A protein surface that mixes acidic side chains, hydrophobic groups and exposed backbone poses a chemical problem: a binder must cover the nonpolar atoms while compensating the polar ones for the water they lose. The site considered here, on the bacterial heat shock protein HspQ, is such a surface, and its partner is a 73-residue minibinder.

Target sequence: MIDQIAPPDIVETKFSIGDVVRHRIFDFRGVVFDIDPVFANSEEWYQSIPEPVRPAKDQPFYHLFAENAESSYIAYVSQQNLLPDHQQGPINHPGIDAVFEGWDGDQYQLKRLMRQ

Starting binder sequence: MTPQELLDRMRRIALDARARSPTGRVAVRFTLPDGAIIKFRRVSNPRDQVLFAHDPRGFPITLDEAAEYVAEQ

Co-folded model of the target and the binder:
Amino acid sequence: MIDQIAPPDIVETKFSIGDVVRHRIFDFRGVVFDIDPVFANSEEWYQSIPEPVRPAKDQPFYHLFAENAESSYIAYVSQQNLLPDHQQGPINHPGIDAVFEGWDGDQYQLKRLMRQ
Amino acid sequence: MTPQELLDRMRRIALDARARSPTGRVAVRFTLPDGAIIKFRRVSNPRDQVLFAHDPRGFPITLDEAAEYVAEQ
């Protein structure tokens, strides 16, 4: 059974679930709610990223509840394009309350039900 | 090996990877043959070390449900 599955992906990450980050180039912020050890989207999606800002695949990619001045959305961002941003305060996103208990001043705390 | 024993082994692998990490920040992902994904996620509360599971469509499932996917492999 387990002998027939691929070895796990295990990588060091710069950020953890609950961390608040901002994009290095584009003007948006987000809270990390999931992490892929390496790029895990389609090749078509990858090629849709403009070449000058297309990141390497062999790094962590982060799922964010994201916001900018206009809207809130889900973003998928490489580690190389993220900076810490917890000092600018919490994120306003409708998905947060389903996943996180709240903001403690530095990080979002994951709900107990999400901790199986 | 039972499905629960297999999940316990996956948890031990993930916790060991975290213990070996200088920062304690690691992403660990197991991909099963049917496309189901089991992730270990570090939470901010150090007493709450957790394993998360998702079905092949990306929907969150319980570890008991994940054990059924493991048993079906």

Every structure and every effect on binding described here comes from computation rather than experiment.

At the start, the binder's first strand and the loop before it pair with the target backbone at D9, V11 and T13. Its second strand faces target I17, D34 and D36, and its third lies against target L110, M114 and R115. Each design is built on the current lead, the best variant so far, and compared with it. Mutated positions always belong to the binder.

The first design changes R to S at position 25 and L to V at position 32. In its loop, R25 hydrogen-bonds to the backbone of target T13 and K14 and rests against F15, while L32 only grazes target I5. Following these mutations, the binder is predicted to bind more weakly. S25 keeps just the backbone pairing with target T13, and V32 remains peripheral. Serine may be too short to cover the target loop, although the two mutations are not tested separately.

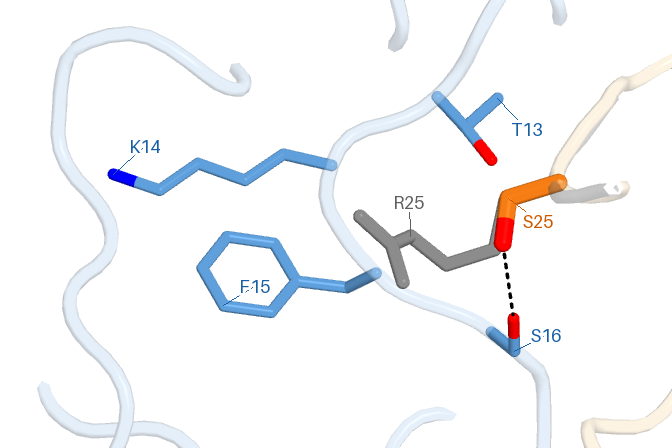
R to S at position 25 beside target T13 to S16, with the old side chain gray, the new one orange and target residues blue. Throughout, dashed lines are the polar contacts of just the one model drawn; the discussion ignores those that don't recur across predictions.

The second design changes N to D at position 45 and D to Y at position 48. Loop residue N45 brushes target Q109, and D48, in the third strand, forms a salt bridge with target R115. Taken together, the mutations appear binding-neutral in the model. Neither new residue holds a lasting contact, and the binder shifts, gaining contacts through its first helix while losing some around R25. These changes may offset one another.

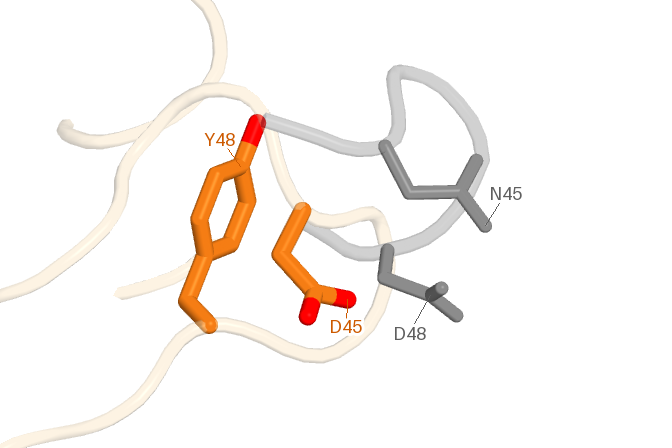
N to D at position 45 and D to Y at position 48, with the old binder superimposed on the new pose.

The third design changes T to I at position 31 and D to E at position 48. T31, in the first strand, lightly touches target I5 and A6, and D48 pairs with target R115. This variant's computed binding is on par with that of the current lead. E48 preserves the salt bridge and I31 stays marginal, so the interface probably sees little chemical difference.

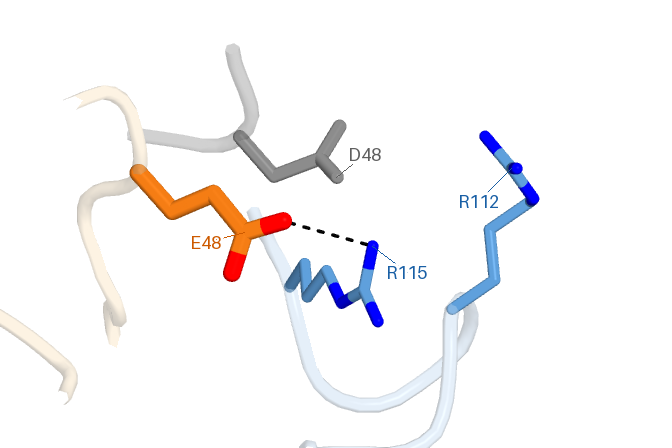
D to E at position 48, with target R112 and R115.

The fourth design changes F to S at position 30 and N to D at position 45. F30, in the first strand, lies against target P8, and N45 is at the edge of target Q109. Following these mutations, predicted binding is reduced. S30 still meets target P8, but D45 has no stable partner, and packing is lost at target I10, L110 and Q116. Since D45 was tolerated in another pairing, the likelier cause is removal of the aromatic ring, a good packing surface for proline.

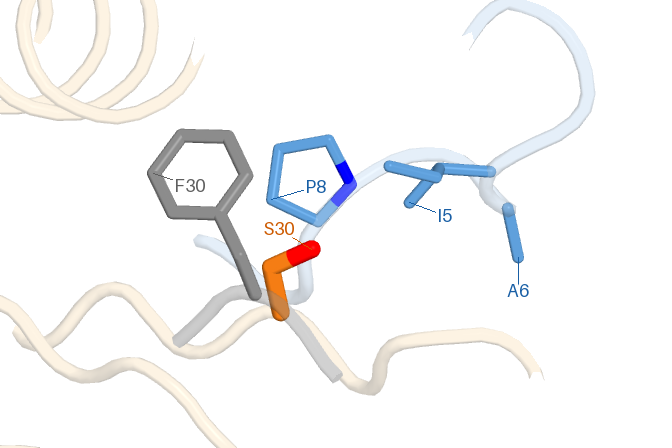
F to S at position 30, with target I5, A6 and P8.

The fifth design changes R to N at position 25 and V to K at position 28. R25 spans target T13 to F15, and V28, in the first strand, sits against target I10. In this variant, interaction with the target is expected to be disfavored. N25 engages only target T13, while K28 still contacts target I10. Either the shorter reach at position 25 or a charge beside a hydrophobic side chain could be responsible.

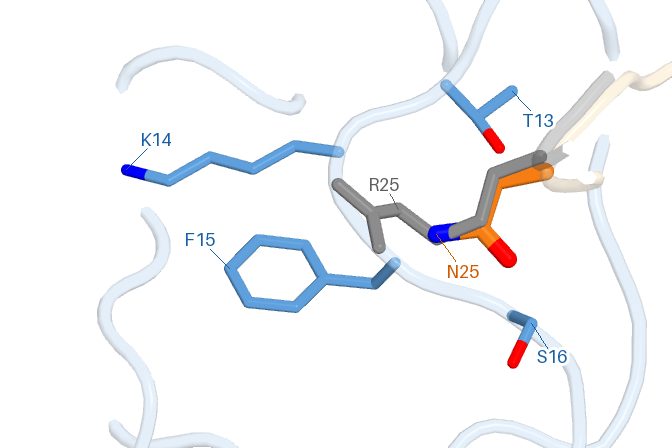
R to N at position 25, with target T13 to S16.

The sixth design changes R to H at position 25 and V to Q at position 50. R25 covers the same target loop, and V50, in the third strand, leans on target R115. With these mutations, the binder is predicted to bind more weakly. H25 retains only the backbone pairing with target T13, and Q50 makes no persistent contact. Both positions give up side-chain packing, so both may contribute.

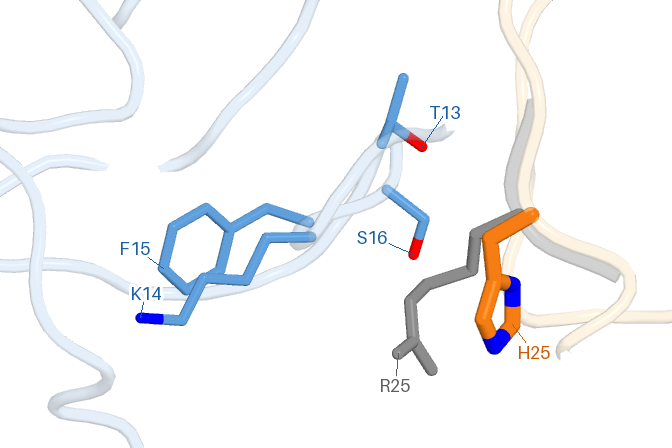
R to H at position 25, with target T13 to S16.

The seventh design changes Q to Y at position 73, the binder's C terminus, where glutamine scarcely reaches target M1. Taken on its own, the mutation appears binding-neutral in the model. Tyrosine touches target M1 just as lightly, which suggests that the position is too peripheral for a ring to bury much surface.

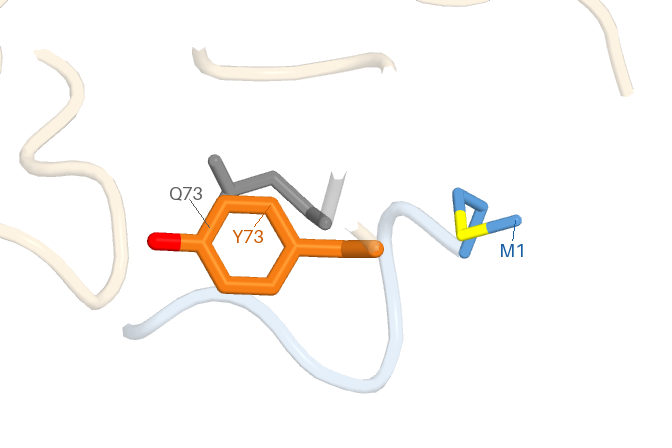
Q to Y at position 73, with target M1.

The eighth design changes R to L at position 41 and L to I at position 51. R41, in the second strand, lies against target I17 and forms a salt bridge with target D34, while L51, in the third, grazes target Q116. This variant's predicted binding is far stronger, and it becomes the current lead. L41 contacts both I17 and I35 of the target, and I51 packs against target Q116 and hydrogen-bonds to it through its backbone. Nearby, binder K39 gains a hydrogen bond to the backbone of target I35. Leucine plausibly suits the isoleucine patch well enough to outweigh the lost salt bridge, but the credit belongs to the pair of mutations.

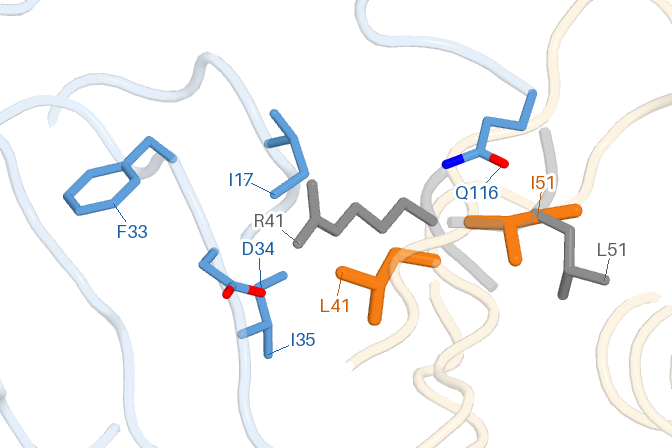
R to L at position 41 and L to I at position 51, with target I17, F33, D34, I35 and Q116.

The ninth design changes T to K at position 23 and R to M at position 25. Loop residue T23 brushes target E12, and R25 runs along target T13, K14 and F15. Following these mutations, computed binding is essentially unaltered. K23 finds no steady partner, while M25 keeps the backbone pairing with target T13 and lies against F15 and S16. Set beside the serine, asparagine and histidine designs, this suggests that a long, flexible side chain matters more here than a positive charge.

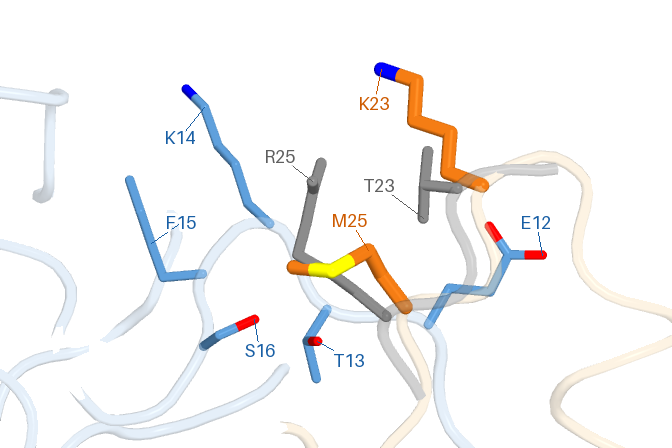
T to K at position 23 and R to M at position 25, with target E12 to S16.

The tenth design changes A to E at position 17 and L to S at position 41. Binder A17, in the first helix, touches target I10, and L41 covers target I17 and I35. In this variant, the interaction is expected to be disfavored. E17 still meets target I10 and S41 still meets target I17, but both S41 and K39 lose hold of target I35. Each mutation places a polar group against an isoleucine, a likely cost at either site.

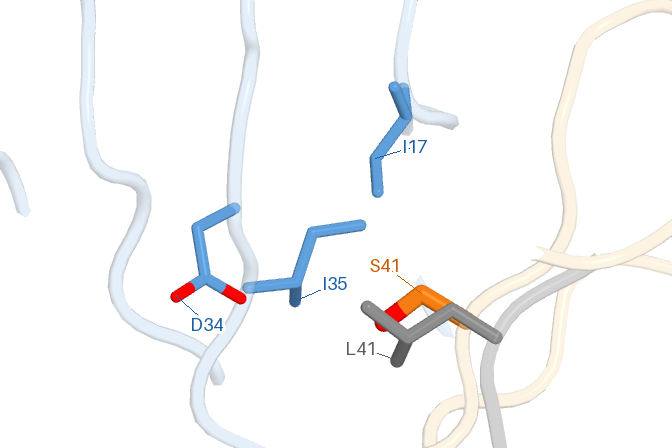
L to S at position 41, with target I17, D34 and I35.

The eleventh design changes Q to S at position 49, in the third strand, where glutamine makes only glancing contact with target R115 and Q116. Following this mutation, the binder is predicted to bind more strongly, and it becomes the current lead. Both S49 and its neighbor D48 now form backbone hydrogen bonds with the backbone of target Q116, although R25 slips off target F15. Because the new bonds use main-chain atoms, the smaller side chain probably helps by letting the chains approach.

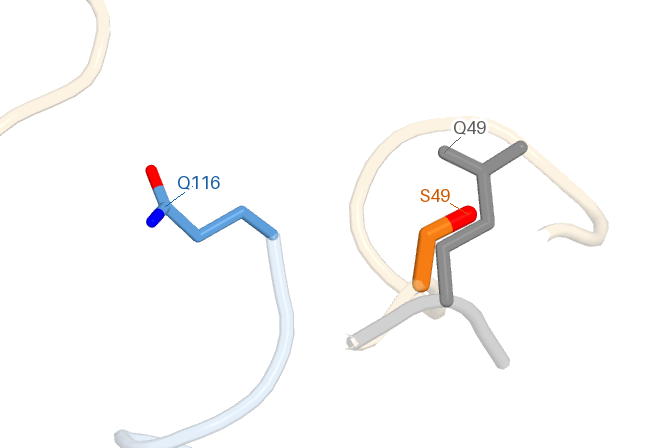
Q to S at position 49, with target Q116.

The twelfth design changes F to I at position 52 and L to E at position 63. F52, in the third strand, contacts target D34 and M114, and L63, in the second helix, rests on target Q116. Taken together, the mutations appear to favor binding in the model, and both are carried forward. I52 keeps the contact with target D34, and E63 that with target Q116. Binder R42 and S44 pair with the backbone of target I17, and V43 settles against target L110, while the backbone bonds from positions 48 and 49 disappear. A smaller residue at position 52 may let the second strand seat more closely, though the effect of E63 cannot be separated.

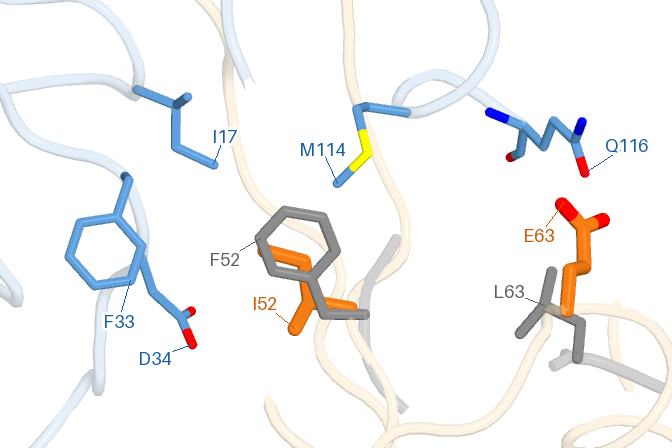
F to I at position 52 and L to E at position 63, with target I17, F33, D34, M114 and Q116.

The thirteenth design changes F to Y at position 30, where the ring lies against target P8. This variant's computed binding is on par with that of the current lead. Y30 retains that contact and also reaches target I5. The shared aromatic ring probably explains why tyrosine is tolerated whereas the serine-containing design fares worse.

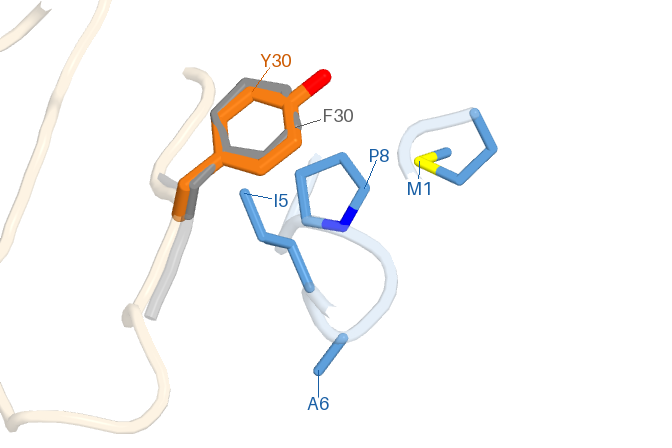
F to Y at position 30, with target M1, I5, A6 and P8.

The fourteenth design changes P to E at position 22 and V to R at position 50. Loop residue P22 skims target E12, and V50 sits against target L110 and R115. Following these mutations, predicted binding is reduced. E22 remains marginal, while R50 contacts target I17, L110 and M114, and binder N45 loses its hydrogen bond to target Q107. Placing a charge among hydrophobic residues is a likely penalty, and repulsion between E22 and target E12 may add to it.

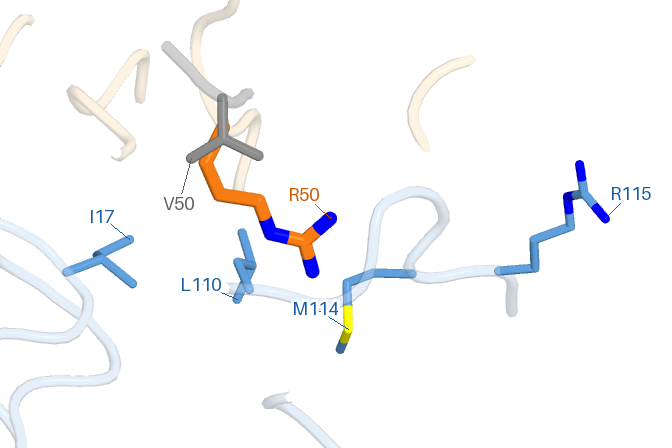
V to R at position 50, with target I17, L110, M114 and R115.

The fifteenth design changes V to S at position 43 and I to Y at position 52. V43, in the second strand, packs against target L110, and I52 against target D34. In this variant, the interaction is expected to be disfavored. S43 barely reaches target L110. Y52 adds contact with target I17 and a hydrogen bond to the backbone of target F33, but binder T23 and N45 lose hydrogen bonds. Lost hydrophobic packing, crowding by the ring, or both could account for the result.

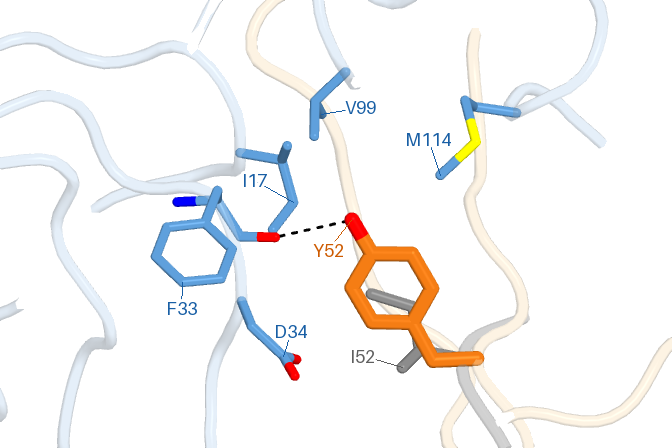
I to Y at position 52, with target I17, F33, D34, V99 and M114.

The sixteenth design changes I to V at position 38, in the second strand, and R to D at position 57, in a loop. Neither original residue has a lasting contact with the target. With these mutations, the binder is predicted to bind about as strongly as before. The replacements also stay clear of the target, which probably explains why even a charge reversal is tolerated.

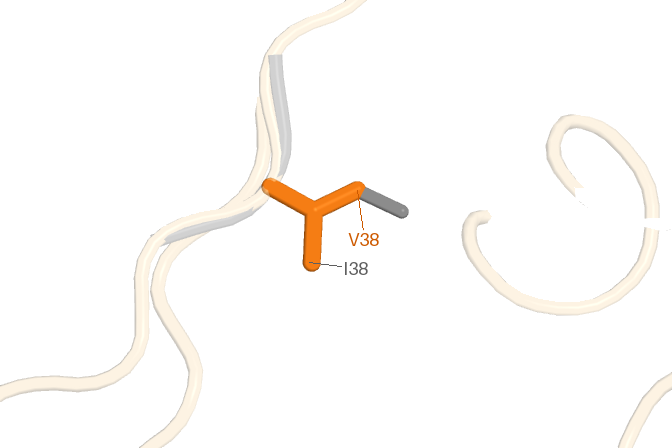
I to V at position 38, with no target residue near enough to be drawn.

The best design overall is the twelfth, whose predicted binding is far stronger than that of the starting binder and whose interface is modelled with confidence. It carries R to L at position 41, Q to S at position 49, L to I at position 51, F to I at position 52 and L to E at position 63.

Final binder sequence: MTPQELLDRMRRIALDARARSPTGRVAVRFTLPDGAIIKFLRVSNPRDSVIIAHDPRGFPITEDEAAEYVAEQ

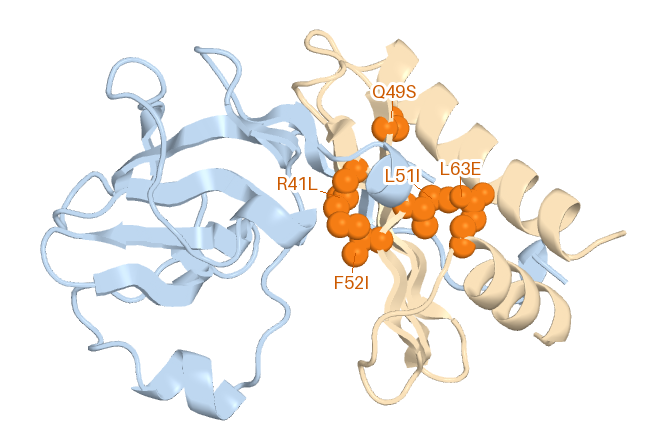
The whole final complex, with the target pale blue, the binder pale orange and the side chains that differ from the start as orange spheres.

The predictions favor a binder that combines backbone pairing with compact hydrophobic packing. Binder positions 25, 27 and 29 pair with target T13, V11 and D9, and positions 42 and 44 with target I17. Around this framework, the favored designs have a long side chain, arginine or methionine, at position 25, an aromatic ring at 30 against target P8, and small nonpolar residues at 17 and 28 against target I10. Binder R29 and K39 supply salt bridges to target D9, D34 and D36, although neither is varied here.

The predictions also favor aliphatic residues at binder positions 41, 43 and 50, over target I17, I35 and L110, and a small residue at 49. Isoleucine at 51 and 52 and glutamate at 63 belong to the preferred combination, though each arrives in a paired mutation. Positions 38, 57 and 73 appear to offer little. What the modelled results argue against is shortening the side chains at 25 and 30, or placing polar and charged groups on the target's hydrophobic patches.